Client: What is the target?

Consultant: It is an NAD(P)-dependent dehydrogenase of the short-subunit alcohol dehydrogenase family, from Clostridium. The sequence may cover just one domain.

Client: Here is the target sequence: MDYKNKVCIITGGALGIGRCLTREFSNVGAKVIFIDKNKEAGNENVEYIKRKGGEVEFFLGDIAEEDTLYKFAEFIIKKYKNIKI

And here is the starting nanobody: QVQLVESGGGLVQAGGSLRLSCAASGFTFSIIIMAWYRQAPGKEREWVAAILVAFGVTKYADSVKGRFTISRDNAKNTVYLQMNSLKPEDTAVYYCYVLSGDQYWGQGTQVTVSA

Predicted starting complex, target first:
Amino acid sequence: MDYKNKVCIITGGALGIGRCLTREFSNVGAKVIFIDKNKEAGNENVEYIKRKGGEVEFFLGDIAEEDTLYKFAEFIIKKYKNIKI
Amino acid sequence: QVQLVESGGGLVQAGGSLRLSCAASGFTFSIIIMAWYRQAPGKEREWVAAILVAFGVTKYADSVKGRFTISRDNAKNTVYLQMNSLKPEDTAVYYCYVLSGDQYWGQGTQVTVSA
């Protein structure tokens, strides 16, 4: 399975297993988007992945809160809204 | 092989309703977004409604909010667009869109709303 340039979304991507997944997908060329409530750990993971040449975006939010999920959905949809045919 | 098959388009009078369907198959990656776009003659394709599949969160363009409802069959990779209170301005080719690793587009289904 070729992950190069594929969009991958990881919840809980700042620490632990989620962080490992963001880095593994980035290592194989995926475009990684992750959401986590831990601002500092999330920013550290973005810095790490970018230093390795990876493409990553971090959305700060707590997925246990409904408002966060709505904002995250808006963020993702806006990111892909302007793609022309 | 990935396939998106739209159906449910047609001719309807203003104030009427239509329900569009998009059957999605052949995906290797998890489906992230299922959405509908539309393109009226001489205009750019515009976003109409979307669902972020993992969380079930829906979002609508302001022009259709309160009139259109996007939904998904949880057991199938089929997305629907229920279009109520249709206006002539809603006349367009409606395209199914899926984000799943890559972006995929259907061939479109024509919706025509007569005055």

Where is the site?

Consultant: It takes in the target's helical stretch from L69 to I77, the strand residues V7, I9 and T11, and loop residues including M1, Y3, K6, I63, Y80 and I83. Numbering runs sequentially along each chain, with no antibody scheme. All the structures and outcomes here are computed predictions, not measurements. The starting nanobody, our initial working design, has no reliable predicted placement on the target.

Client: Does V57L+Q103V cost us anything in binding?

Consultant: Yes, some binding is predicted to be lost. The nanobody's V57 in CDR2 gets a longer hydrophobic side chain, and Q103 in CDR3 trades a polar amide for a small nonpolar branch. Neither version docks reliably, so contacts can't explain the loss. We keep the starting design.

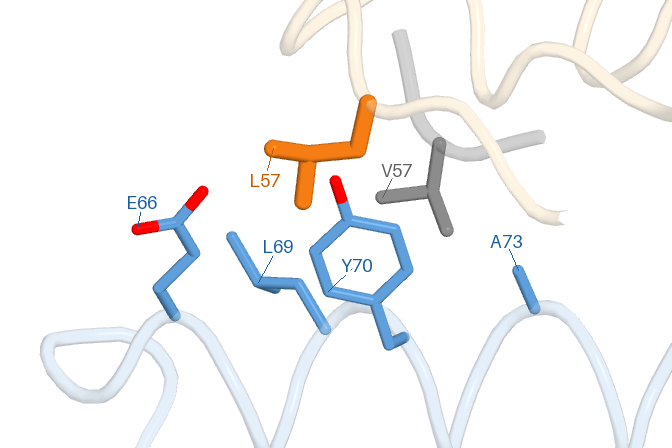
V57L is shown with target E66, L69, Y70 and A73, with the old side chain gray, the new one orange and target residues blue. Throughout, dashed lines are the polar contacts of just the one model drawn; the description keeps to bonds found in a majority of the models.

Client: How does V57L alone affect the favourability of binding?

Consultant: It goes down in the prediction. This round separates the CDR2 mutation from its partner, and the extra carbon is no help on its own. The placement stays uncertain, so we leave it out.

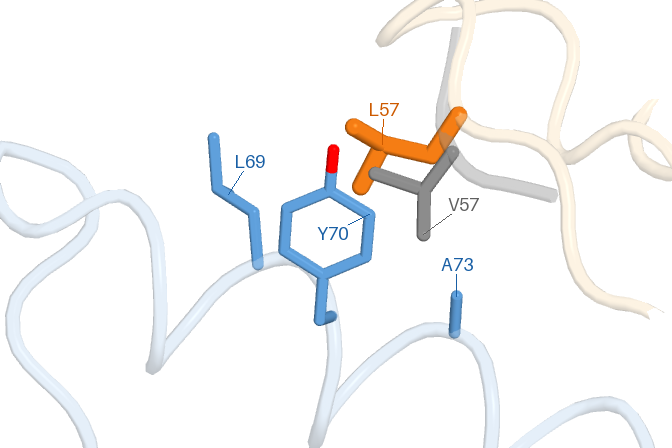
V57L is shown with target L69, Y70 and A73.

Client: Is the T28F+V57Q variant worth pursuing?

Consultant: No, it is predicted to bind worse. It puts an aromatic ring in CDR1 and a polar amide in CDR2, without giving a trustworthy pose. I can't divide the blame between them, and neither is kept.

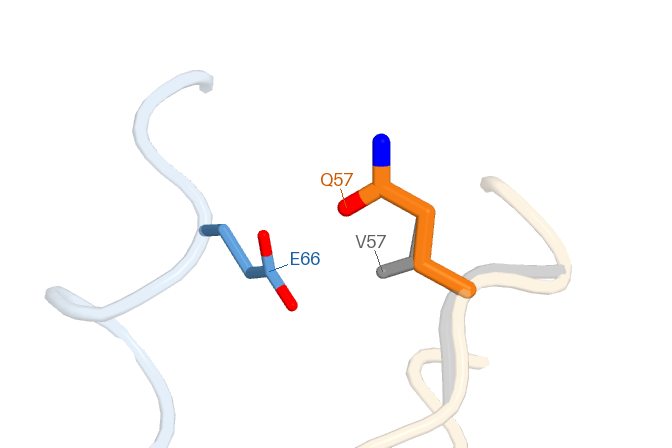
V57Q is shown with target E66, with the old binder laid onto the new pose.

Client: Should F29D+K59R go into the working design?

Consultant: No, the pair seems to undermine predicted binding. F29D replaces a CDR1 ring with a small acid, while K59R keeps a positive charge in CDR2. The first is the more drastic chemical change, but without a settled pose that doesn't make it the culprit.

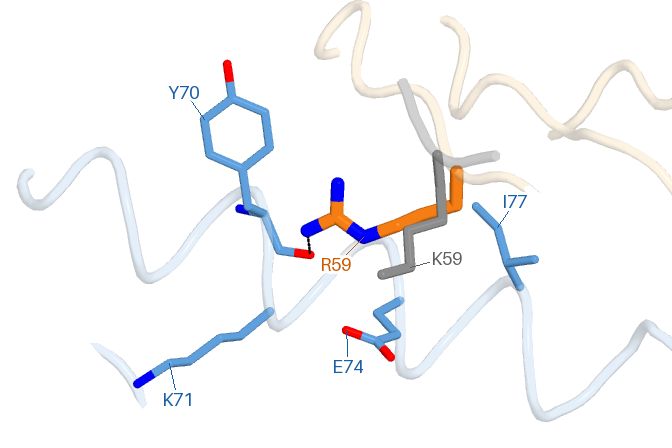
K59R is shown with target Y70, K71, E74 and I77.

Client: Is I33R+L52F an upgrade?

Consultant: No, it is a predicted downgrade, and we drop it. A hydrophobic CDR1 residue becomes long and charged, and a CDR2 leucine becomes a rigid ring. How the nanobody sits remains unclear, so I can't point to a contact made or broken.

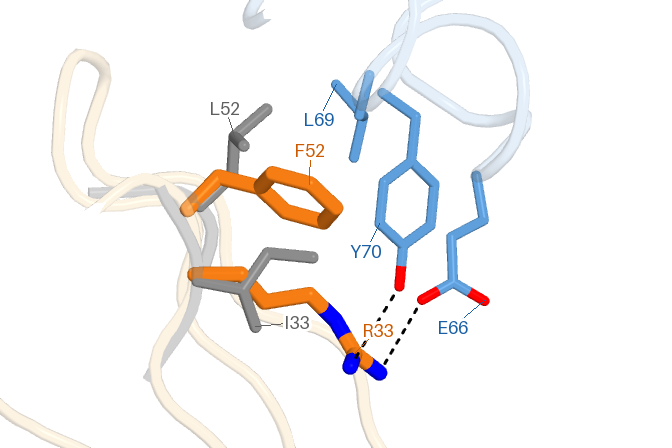
L52F and I33R are shown with target E66, L69 and Y70, with the old binder laid onto the new pose.

Client: Do we give up any binding with V57W?

Consultant: Yes, the prediction is weaker, and the docking is still unresolved. Leucine and tryptophan each do worse than valine at this CDR2 position, which suggests that extra hydrophobic bulk here isn't enough to anchor the nanobody. V57 stays.

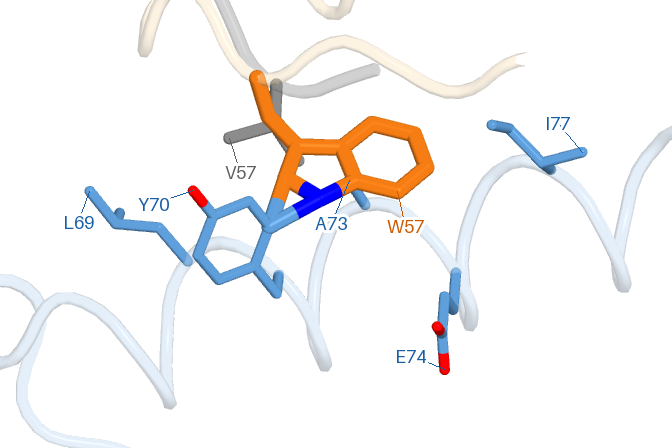
V57W is shown with target L69, Y70, A73, E74 and I77.

Client: What does F29S do to the favourability of binding?

Consultant: The computed favourability falls. Serine leaves a small hydroxyl where CDR1 had a broad nonpolar ring. Losing surface that could be buried is a plausible reason, though there is no dependable pose to check it against. We keep F29.

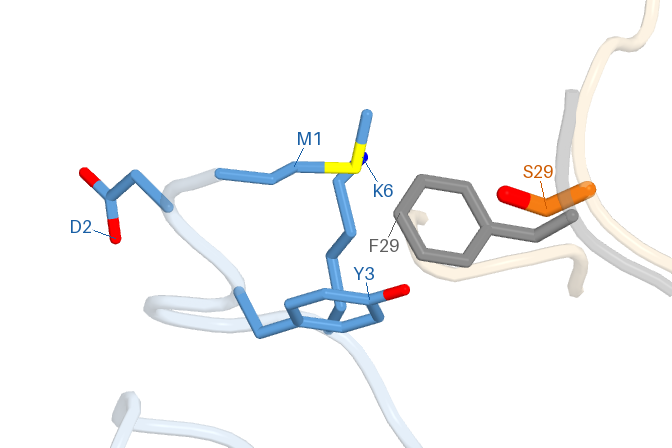
F29S is shown with target M1, D2, Y3 and K6.

Client: Is K59Y+Q103V worth following up?

Consultant: No, its predicted binding is poorer. CDR2 exchanges a positive charge for an aromatic ring, and CDR3 loses an amide. Making these positions more hydrophobic doesn't settle the nanobody on the target, so the working design is unchanged.

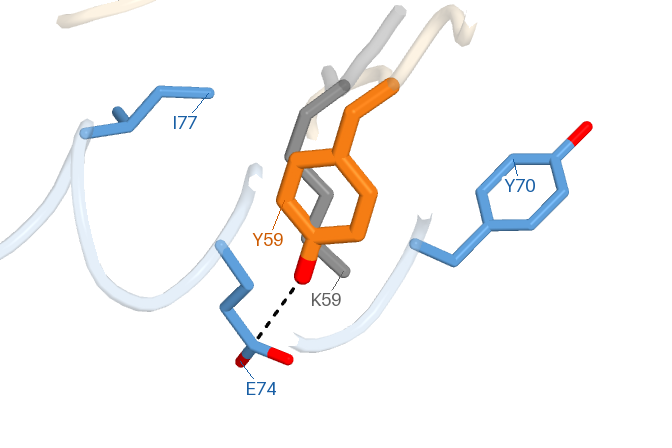
K59Y is shown with target Y70, E74 and I77.

Client: Should we adopt I32R?

Consultant: No, it appears to weaken binding in the model. A branched hydrocarbon in CDR1 becomes a charged side chain, which is costly to bury without a partner. That might matter here, but the geometry is too uncertain to say.

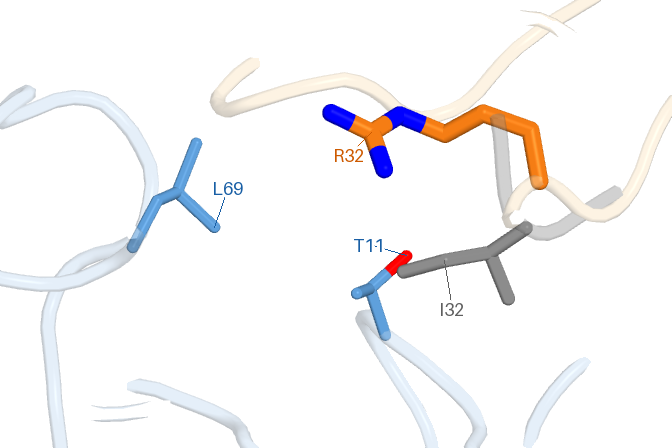
I32R is shown with target T11 and L69, with the old binder laid onto the new pose.

Client: Would L52Y+Y97K be a step up?

Consultant: No, the prediction makes it a step down. CDR2 gains a ring with a hydroxyl, and the base of CDR3 swaps a ring for a charge, with no convincing placement. Both aromatics tried at 52 come paired with other mutations, so neither is a clean test. We keep L52 and Y97.

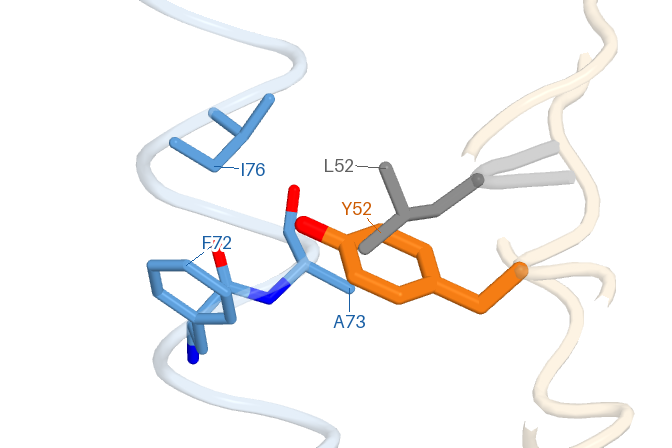
L52Y is shown with target F72, A73 and I76.

Client: Is there a binding cost to F29S+Q103R?

Consultant: Yes, binding is expected to suffer. F29S in CDR1 already does worse alone, and a positive charge in CDR3 doesn't rescue it or fix the pose. That says little about Q103R itself. Both are left behind.

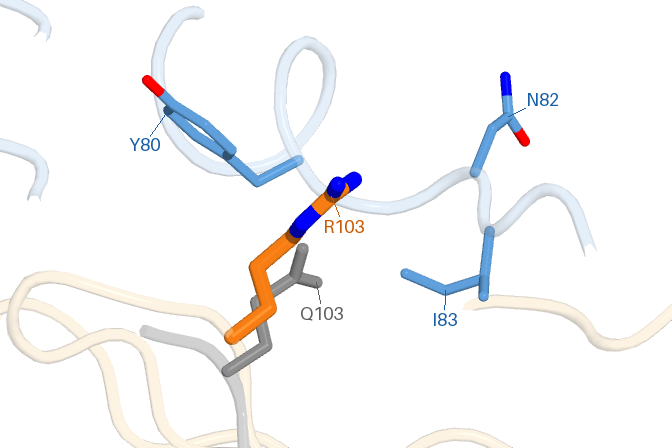
Q103R is shown with target Y80, N82 and I83.

Client: How favourable is binding with I33R+D102I?

Consultant: It is computed to be less favourable, so we pass on it. CDR1 gains a positive charge and CDR3 loses a negative one, and the docking stays ambiguous. Arginine at 33 again appears in a weaker design, though never on its own.

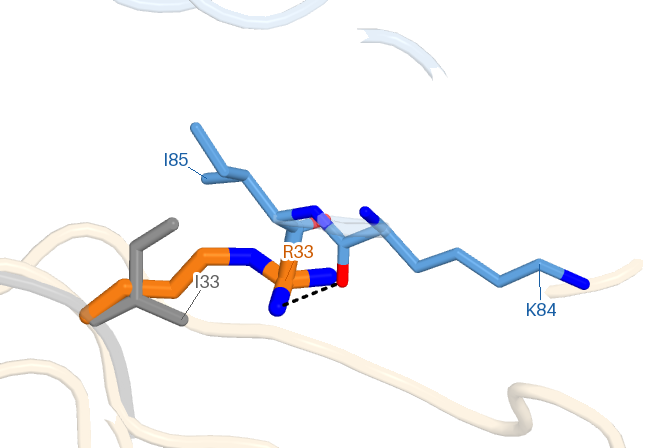
I33R is shown with target K84 and I85, with the old binder laid onto the new pose.

Client: Is F29S+G56D worth taking further?

Consultant: No, it is modelled as a weaker binder. Replacing a flexible CDR2 glycine with an acid doesn't make up for serine in CDR1, and there are still no reliable contacts to interpret. Every design lacking a ring at 29 has fared worse so far.

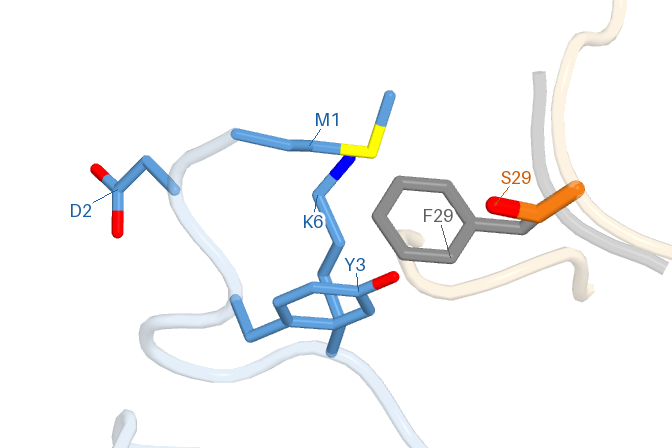
F29S is shown with target M1, D2, Y3 and K6.

Client: Does I33L+T58K belong in the working design?

Consultant: Yes, it seems to boost predicted binding, and we carry both mutations forward. The nanobody goes from an uncertain placement to a credible one. Its L33 in CDR1 rests against the target's I76 and I77, while K58 in CDR2 just grazes the target's Y70.

Leucine is the same size as isoleucine but branches farther from the backbone, which may fit those nonpolar helix residues better. The mutations arrive together, though, so neither gets sole credit.

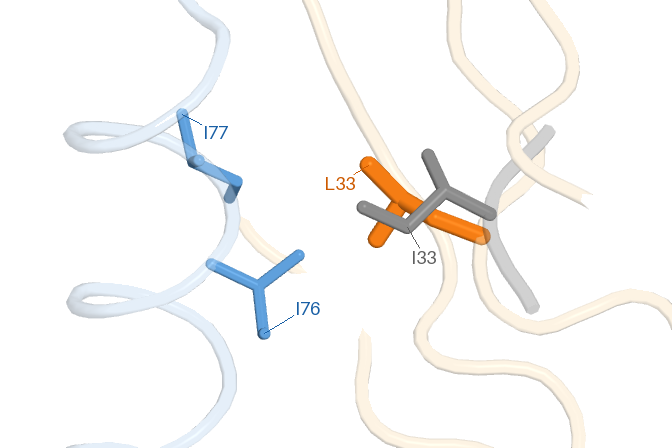
I33L is shown with target I76 and I77.

Client: Is S30P an upgrade on that?

Consultant: Yes, it is a predicted upgrade, and it joins the working design. Neither serine nor proline at this CDR1 position touches the target consistently, so contacts don't explain the gain. Proline restricts the backbone and might hold the loop in a useful shape, but that is an inference.

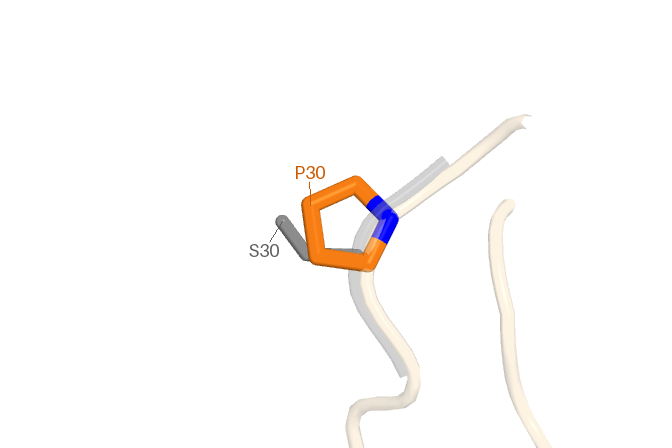
S30P is shown with no target residue close enough to draw.

Client: Does A54I+G56N cost us any binding?

Consultant: No, it brings a large predicted gain, and both mutations stay. Neither CDR2 position has a lasting target contact beforehand. Afterwards the nanobody's I54 brushes the target's I9 and T11, while N56 still has none.

Between them, the nanobody's unchanged F55 now lies against the target's T11 and I63. A larger side chain on one side and a less flexible backbone on the other may position that ring to bury more nonpolar surface. I can't tell which mutation matters more.

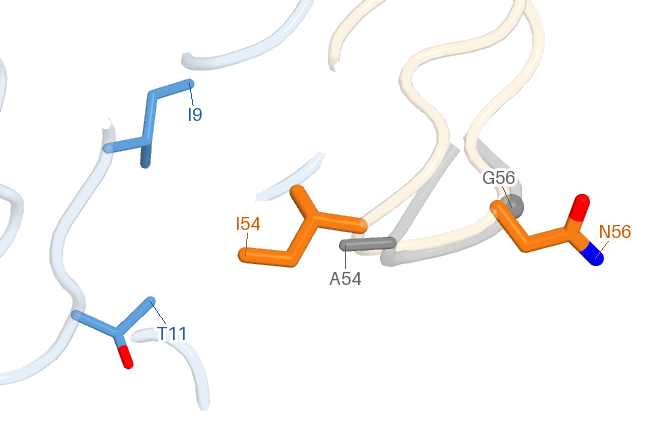
A54I and G56N are shown with target I9 and T11.

Client: How does G101W affect the favourability of binding?

Consultant: It drops sharply in the prediction. The nanobody's G101 in CDR3 makes a backbone-to-backbone hydrogen bond with the target's V7. Tryptophan keeps that bond and adds contacts with the target's Y3, K6, F25 and A30. However, the nanobody's F29 loses its hold on the target's M1, Y3 and K6.

The big ring seems to compete with F29 for the same patch, so its new contacts may come at the expense of a better arrangement. We keep the glycine.

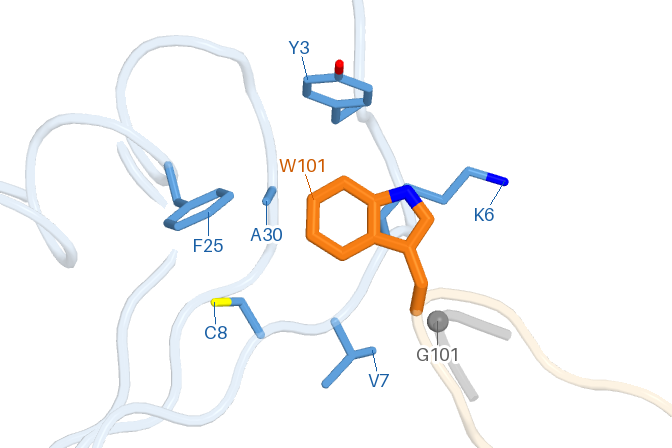
G101W is shown with target Y3, K6, V7, C8, F25 and A30.

Client: Is K58F+G101L worth pursuing?

Consultant: No, it is predicted to bind far worse, and we discard it. Beforehand, the nanobody's K58 in CDR2 lightly touches the target's Y70, and G101 in CDR3 bonds to the V7 backbone. With both mutations, the pose itself becomes unreliable. Crowding at 101 would fit the tryptophan result too, but K58F may contribute.

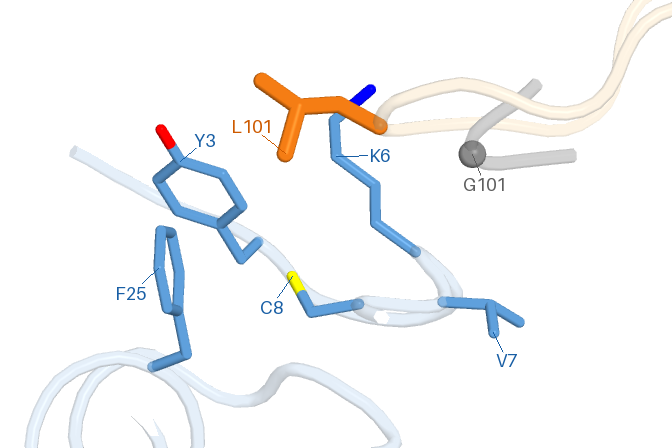
G101L is shown with target Y3, K6, V7, C8 and F25.

Client: Should F29Y+K59R go into the working design?

Consultant: It's optional, as predicted binding is about the same. In CDR1, Y29 keeps phenylalanine's contacts with the target's M1, Y3 and K6, and adds contact with D2 and a hydrogen bond to its backbone. In CDR2, R59 lies against the target's Y70 and I77 just as lysine does.

Both mutations preserve the basic chemistry, which may be why the pair is tolerated. The new hydrogen bond brings no evident net gain, perhaps because it replaces bonds to water. The working design stays as it is.

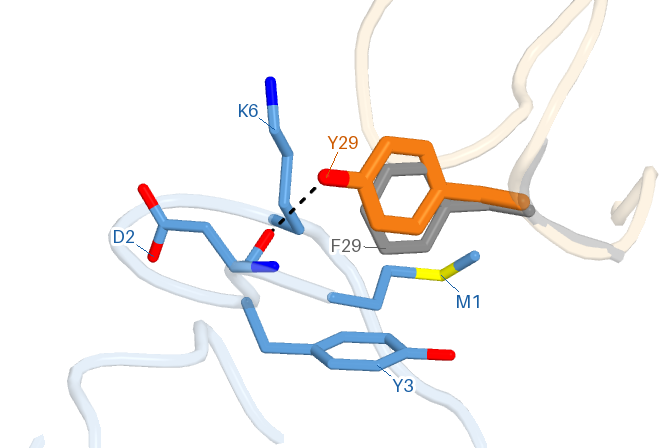
F29Y is shown with target M1, D2, Y3 and K6.

Client: Which design is best overall?

Consultant: It is the one carrying S30P+I33L+A54I+G56N+T58K. Its predicted binding is far better than the start's, and its interface is modelled with confidence.

Its sequence is: QVQLVESGGGLVQAGGSLRLSCAASGFTFPIILMAWYRQAPGKEREWVAAILVIFNVKKYADSVKGRFTISRDNAKNTVYLQMNSLKPEDTAVYYCYVLSGDQYWGQGTQVTVSA

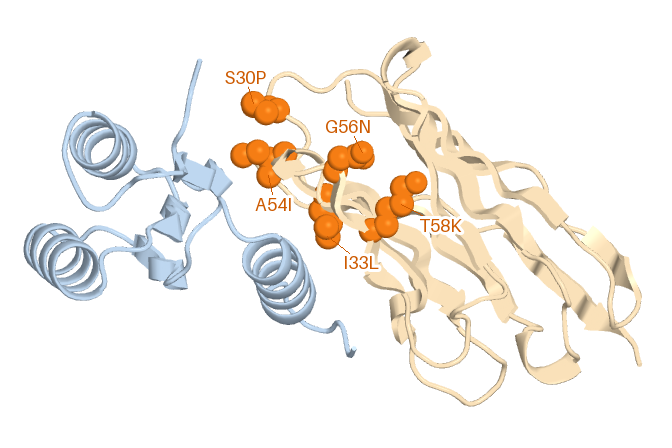
The whole final complex is shown with the target pale blue, the binder pale orange and the side chains that differ from the start as orange spheres.

Client: So what does this target want from a binder?

Consultant: The predictions favor broad nonpolar coverage of its helix and neighbouring strand. On the helix, the nanobody's L33, A50 and framework W47 meet I77, L52 meets F72 and A73, and V57 meets L69 and Y70. A long side chain at 59, lysine or apparently arginine, lies along Y70 and I77. The nanobody's I32 covers the strand's V7 and I9, while the F55 ring spans T11, I63, L69 and F72.

Near the target's N-terminus, they favor an aromatic at binder position 29 against M1, Y3 and K6, glycine at 101 bonding to the V7 backbone, and the acidic D102 forming a salt bridge with K6. At the other end of the sequence, the nanobody's L99 and Q103 contact Y80, and framework W105 contacts I83. Many of these positions are never varied alone, so their roles rest on the modelled structure.

The predictions also favor P30 and the I54 and N56 pair, which hardly touch the target and may help by shaping the loops. Above all, they argue against bulk at 101. More tentatively, since those poses are uncertain, they argue against serine at 29, arginine at 32 and larger hydrophobic side chains at 57.